User: The target is a NIPSNAP domain-containing protein from Actinomycetota.

Target sequence: MLLEIRRYTIVTGKRDEFIAWFESDVLPVMEAAGMRIVGQFVSDDDPDAFFYLRSFADTDERGRQYAAVYGSDLWKTTLAPYALALETDARVEVVTPTAGSALR

Starting minibinder: SEEFEEALRELEELEKSADPDTRQSARRLRRRIRRARSLEEVRRVLSRVARDPKANPFVAQVARKLLQNPEYLSSLIL

Modelled complex:
């Protein structure tokens, strides 16, 4: 299993708008491609910070699902421009579970 | 070669990706290639990305395409 820990800084005042759009427009596209979205979270200390986590069984699955989402016309023409307009920073870490992790 | 030049154009597009993992990984690869001072260093940079199971899938694929055309790698060194 590979897990992506994604932290986004959203344009001030736009976090709720971004979340609504993500859950309405982005999340269904990712899940239709077979992506496993573990969850979405907000920071209590940073009003502009939004997190989401997604997992992949292996490198090959990650590659296929990346192609299905990011190679799509919907992503390129509609989703990508909106995401870029609202994101001011992003940090992504790709991690693997430890032997004792409940999430595998 | 046409495949080599297409891979370089693909890298340029990935540097502009709306996906931050893709964008940042592509920009990092570009910077490491630009810093390389020898063909061996270019091959090492590309191989590291191509073999890393945690690497961004699109960037790893570009690295593999460039390595499959080794006769053109010298064009990456200025």
């Amino acid at each position: 299993m590979l897990l992506e820990i994604r932290r986004y800084t959203i344009v001030t005042g736009k976090r709720d708008e971004f979340i609504a759009w993500f859950e309405s427009d982005v999340l269904p596209v990712m899940e239709a491609a077979g992506m496993r979205i573990v969850g979405q979270f907000v920071s209590d200390d940073d009003p502009d910070a939004f997190f989401y986590l997604r997992s992949f069984a292996d490198t090959d699955e990650r590659g296929r699902q990346y192609a299905a989402v990011y190679g799509s016309d919907l992503w390129k023409t509609t989703l990508a421009p909106y995401a870029l307009a609202l994101e001011t920073d992003a940090r992504v870490e790709v991690v693997t579970p430890t032997a004792g992790s409940a999430l595998r | 070669s046409e495949e080599f030049e297409e891979a370089l154009r693909e890298l340029e597009e990935l540097e502009k990706s709306a996906d931050p993992d893709t964008r940042q990984s592509a920009r990092r690869l570009r910077r490491r290639i630009r810093r390389a001072r020898s063909l061996e260093e270019v091959r090492r940079v590309l191989s590291r990305v191509a073999r890393d199971p945690k690497a961004n899938p699109f960037v790893a694929q570009v690295a593999r395409k460039l390595l499959q055309n080794p006769e053109y790698l010298s064009s990456l060194i200025l």

Reply: Every structure and outcome discussed here is a model's prediction, not an experimental measurement.

User: Does F58→I in the binder cost us anything in binding to the target?

Reply: Yes, predicted binding falls sharply. In the starting design, F58 sits in the binder's fourth helix and rests against Y66, A67 and Y70 on a target helix. With isoleucine, no reliable bound arrangement emerges. A shorter, branched side chain probably cannot cover those tyrosines as the flat ring does.

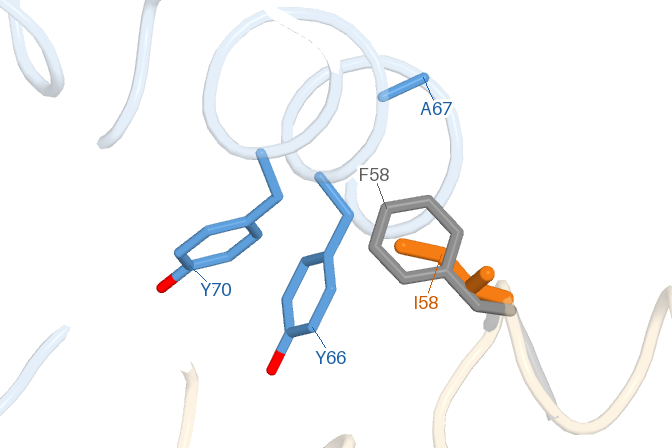
F58→I, with the old side chain in gray, the new one in orange, and target Y66, A67 and Y70 in blue. Here and below, any dashes link polar atoms that lie close in one sampled model; only those that persist from model to model count as bonds in the text.

User: Choose one label for F58→E: beneficial, detrimental, or neutral.

Reply: Detrimental in the prediction, and strongly so. The binder can no longer be placed with confidence. Glutamate removes the ring and brings a charge to a largely nonpolar patch, where shedding its water would likely be costly.

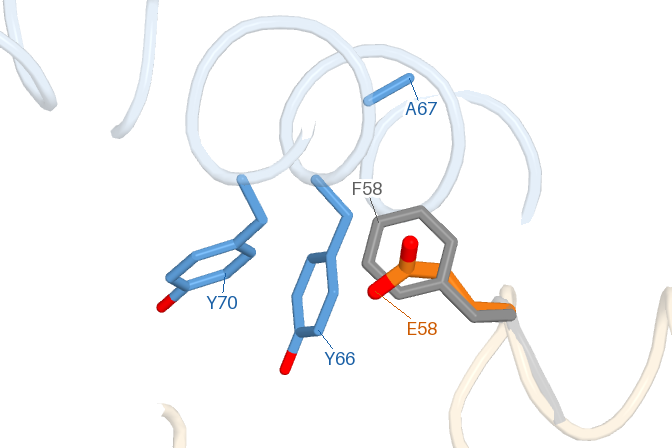
F58→E overlaid on the starting pose, beside target Y66, A67 and Y70.

User: Summarise the binding consequence of the F58→V variant.

Reply: Greatly reduced predicted binding, with no dependable pose. Valine is nonpolar but even smaller than isoleucine, which suggests that hydrophobic character alone is not enough to span the target's Y66 and Y70.

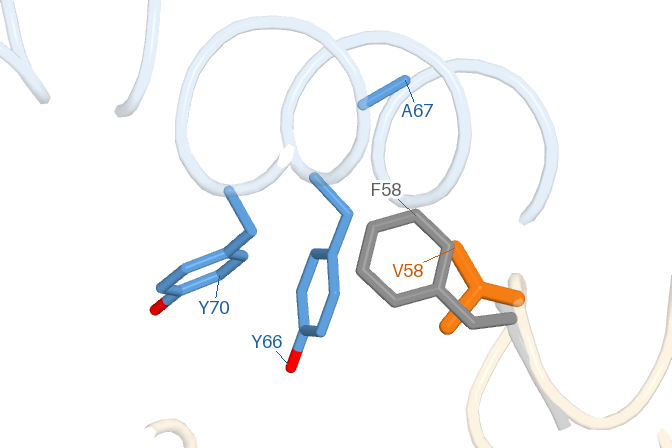
F58→V with target Y66, A67 and Y70.

User: Would Q24→E help or hurt the interaction?

Reply: It is predicted to hurt badly. Q24, in the binder's second helix, hydrogen-bonds to the backbone of target A90, whereas the variant has no clear docking position. Glutamate has nearly the same shape but lacks the amide's hydrogen-bond donor, a plausible problem if the partner is a backbone carbonyl.

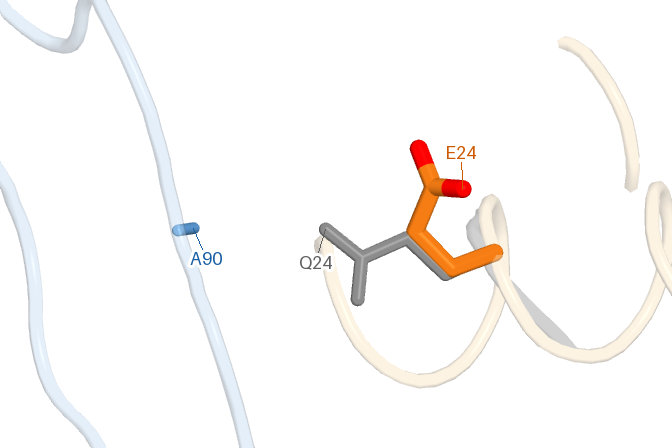
Q24→E next to target A90.

User: Does the P57→V variant retain less affinity than the current lead?

Reply: Yes, it is expected to retain far less. P57, in the binder's fourth helix, nestles against target R62, G63 and Y66. With valine, the placement becomes uncertain. Proline's compact ring may suit the space over the glycine while also fixing the backbone beside binder F58.

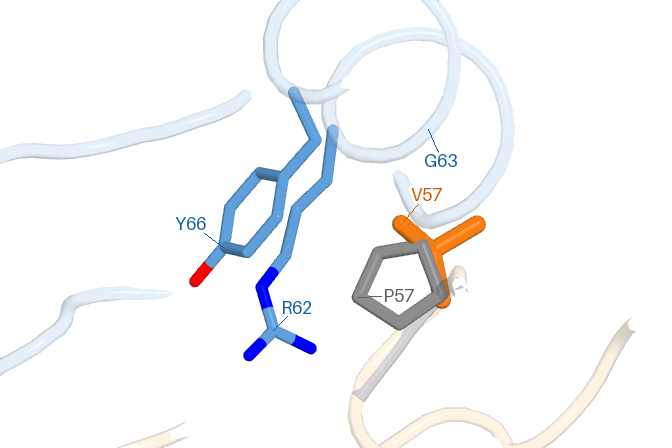
P57→V superimposed on the starting pose, with target R62, G63 and Y66.

User: Is the interaction likely to be reinforced by R23→N?

Reply: No, it is predicted to be severely undermined. R23, in the binder's second helix, forms a salt bridge with target E87, and the variant yields no trustworthy complex. Asparagine is neutral and much shorter, so it presumably supplies neither the charge nor the reach.

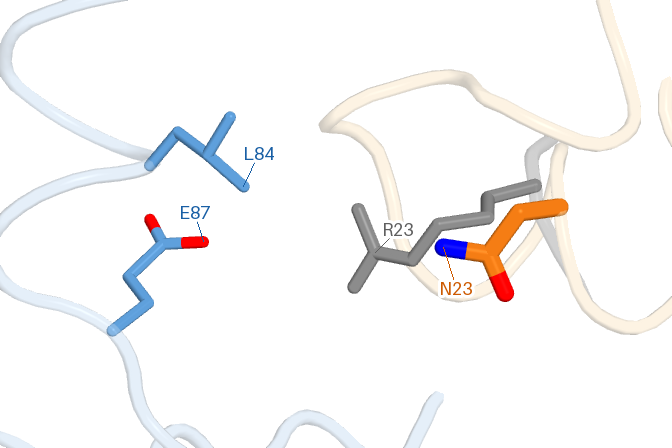
R23→N near target L84 and E87.

User: Does A18→E cost us anything in binding?

Reply: Yes, the computed loss is large. A18 lies in the loop before the binder's second helix and tucks its methyl group against target W75, A80 and L84. Glutamate leaves the pose unresolved, probably because it is both too large and too polar for that hydrophobic spot.

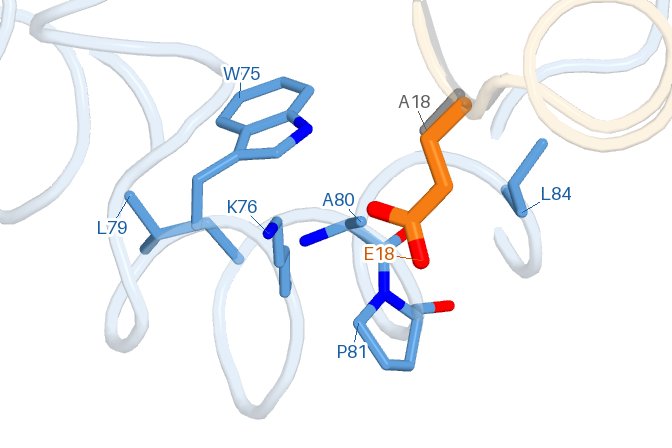
A18→E overlaid on the starting pose, among target residues including W75, A80 and L84.

User: Is A18→P beneficial, detrimental, or neutral?

Reply: Highly detrimental, as modelled. Alanine's fit against target W75, A80 and L84 gives way to an uncertain placement. Proline is nonpolar, but it adds bulk and restricts the backbone, either of which could distort the loop.

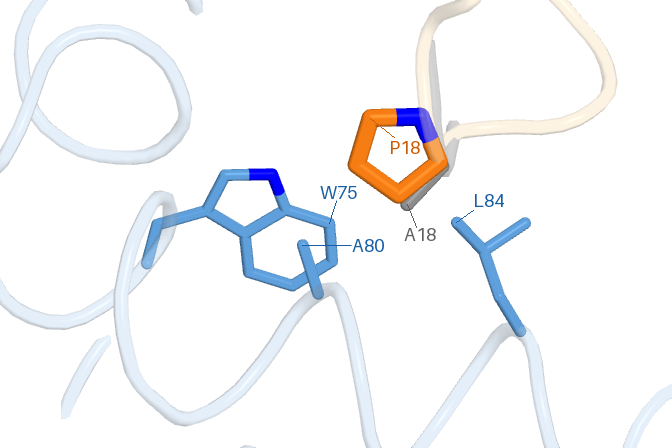
A18→P laid onto the starting pose, with target W75, A80 and L84.

User: Sum up what F58→H does to binding.

Reply: Much weaker predicted binding. Histidine keeps a flat ring, yet no convincing complex results. Its ring is smaller and more polar than phenylalanine's, so the target's Y66, A67 and Y70 seem to need more than aromaticity.

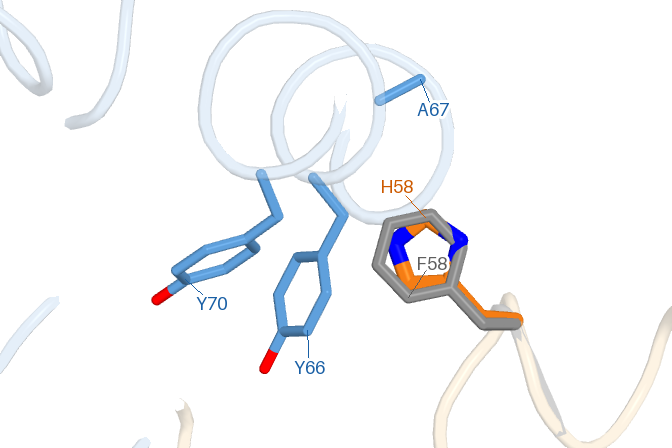
F58→H superimposed on the starting pose, beside target Y66, A67 and Y70.

User: Would A18→V help or hurt?

Reply: Hurt, by a wide predicted margin, so the starting design remains the current lead. Valine should suit the chemistry of target W75, A80 and L84, but the binder finds no settled position. Together with glutamate and proline, this suggests there is little room beyond a methyl group, or that the loop's shape favors alanine.

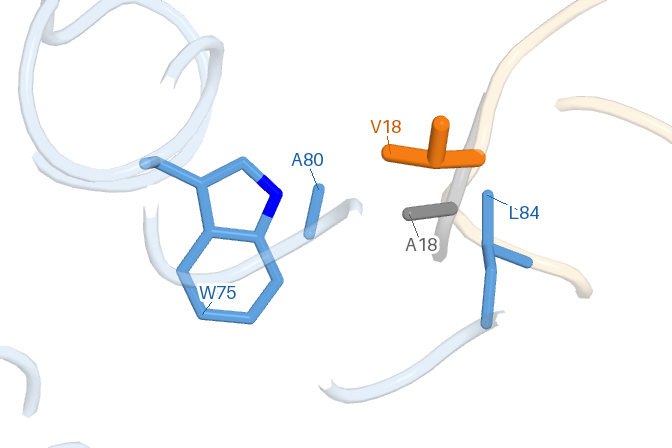
A18→V with target W75, A80 and L84.

User: Does the L14→A variant retain less affinity than the current lead?

Reply: No, it is predicted to hold more, and it becomes the current lead, so A14 carries forward. Position 14 is in the binder's first helix, and neither leucine nor alanine makes a lasting contact with the target. The contacts do not explain the gain, though a smaller side chain might let the nearby loop settle differently.

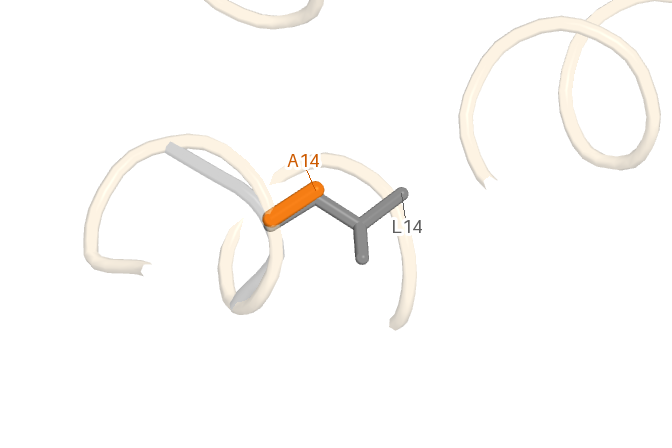
L14→A, with no target residue near enough to draw.

User: Is the interaction likely to be reinforced by F58→M?

Reply: No, it is expected to be much weaker than in the current lead. Methionine still touches target Y66 but gives up A67 and Y70, and elsewhere binder P20 loses contact with target V92. A flexible chain appears to be a poor stand-in for a broad, rigid, nonpolar ring, consistent with the other substitutions here.

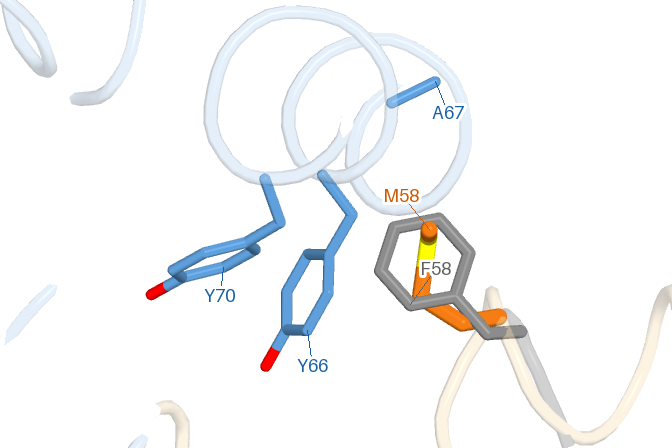
F58→M beside target Y66, A67 and Y70.

User: Does P20→L cost us any binding?

Reply: Yes, predicted binding drops. P20, in the binder's second helix, lies against the target's strand residues Y8, A90 and V92. Leucine keeps A90 but trades the others for target E87, T88 and D89. Binder D21 loses its salt bridge to target R62, and binder P53 loses its backbone hydrogen bond to target T59. D21 also escapes the like charge of target E4, but that apparently does not compensate. The larger side chain may shift the whole binder.

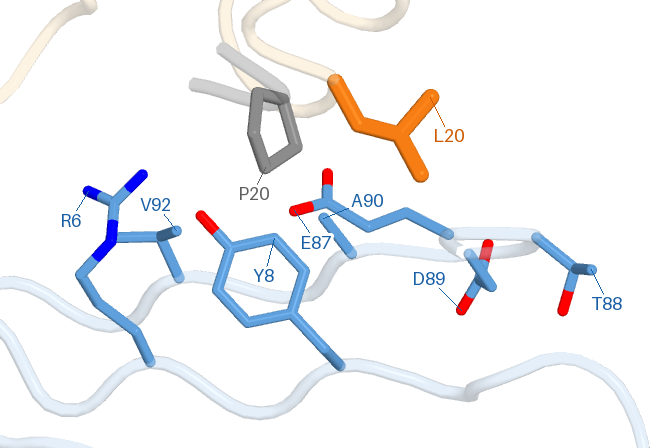
P20→L with target R6, Y8, E87, T88, D89, A90 and V92.

User: Choose a label for T22→L: beneficial, detrimental, or neutral.

Reply: Detrimental, with a large predicted loss. T22, in the binder's second helix, only grazes target Y66, yet the leucine variant cannot be reliably docked. So faint a contact explains little. Leucine might crowd the tyrosine, or threonine might support the binder's local structure.

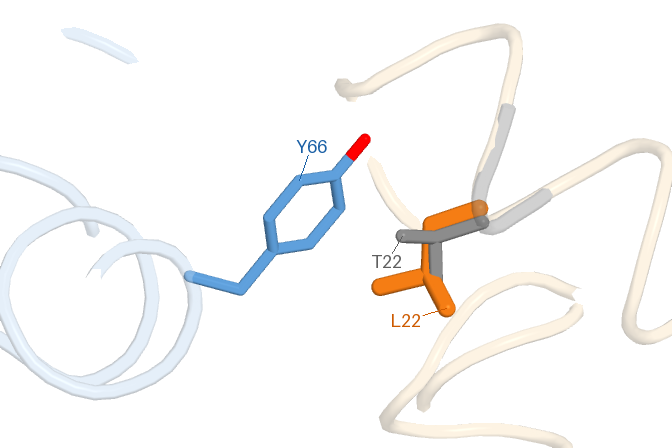
T22→L overlaid on the current lead's pose, near target Y66.

User: Summarise the binding consequence of R23→H.

Reply: Sharply reduced binding in the prediction. Arginine's salt bridge to target E87 disappears, and histidine makes no consistent contact in its place. Like asparagine, it is shorter than arginine, and it is mostly uncharged, again suggesting that length or positive charge matters here.

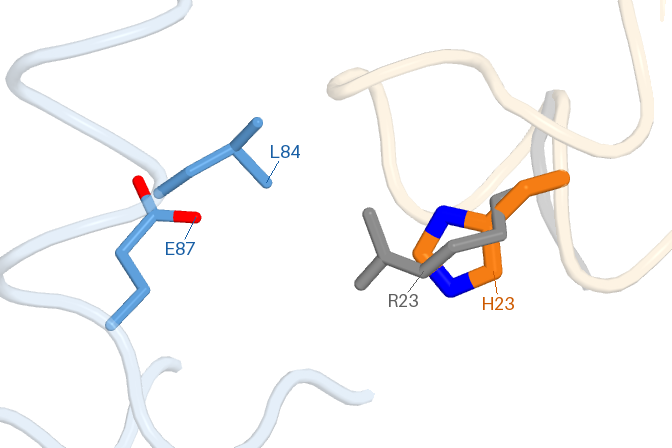
R23→H near target L84 and E87.

User: Would L78→A help or hurt the interaction?

Reply: It is predicted to help, and the variant becomes the current lead. Position 78 is in a loop at the binder's C-terminus, where neither side chain steadily engages the target. The contacts leave this improvement unexplained.

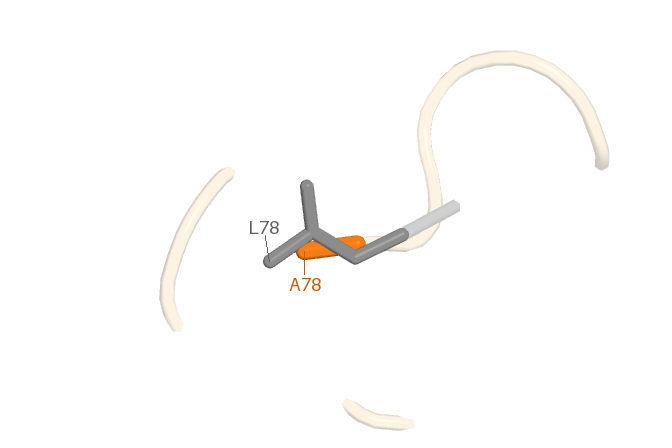
L78→A, with no target residue near enough to draw.

User: Which design comes out best overall?

Reply: The one carrying L14→A and L78→A, which is predicted to be far better than the starting design.

Final sequence: SEEFEEALRELEEAEKSADPDTRQSARRLRRRIRRARSLEEVRRVLSRVARDPKANPFVAQVARKLLQNPEYLSSLIA

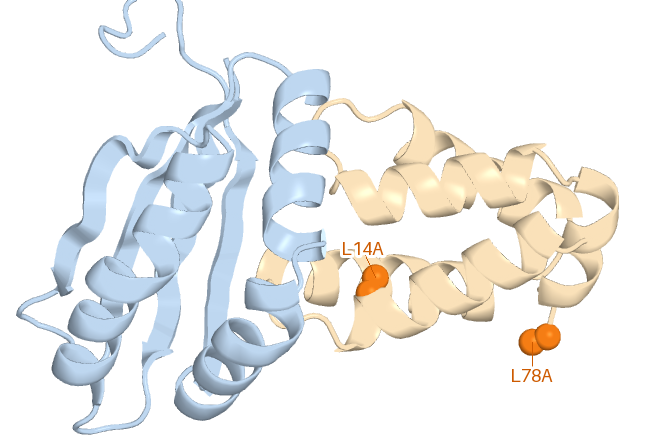
The whole final complex, with the target in pale blue, the binder in pale orange, and the side chains from L14→A and L78→A as orange spheres.

User: What does this target want from a binder?

Reply: The predictions favor closely fitted nonpolar side chains. Binder position 58 does best with phenylalanine across target Y66, A67 and Y70, and position 57 with proline against target R62, G63 and Y66. Position 18 favors a small alanine against target W75, A80 and L84, and position 20 a compact proline on target Y8, A90 and V92.

Among the polar positions, they favor glutamine at binder position 24 for its hydrogen bond to the backbone of target A90. They also favor arginine at 23, although its salt bridge to target E87 is not among the final model's contacts, so that bridge may not be the whole reason.

Other modelled contacts persist but are untested by substitution. Binder D19 pairs with target R6 and hydrogen-bonds to Y70, while binder D21 pairs with target R62 despite lying near E4. The backbone of binder P53 hydrogen-bonds to target T59, and that of K54 and A55 to target R62.

The predictions argue against aliphatic or polar replacements at binder position 58, extra bulk at 18, 20 or 22, valine at 57, glutamate at 24, and shorter, neutral side chains at 23. Both predicted gains come from replacing leucine with alanine at positions with no steady target contact, 14 and 78, while leaving the interface residues as they are.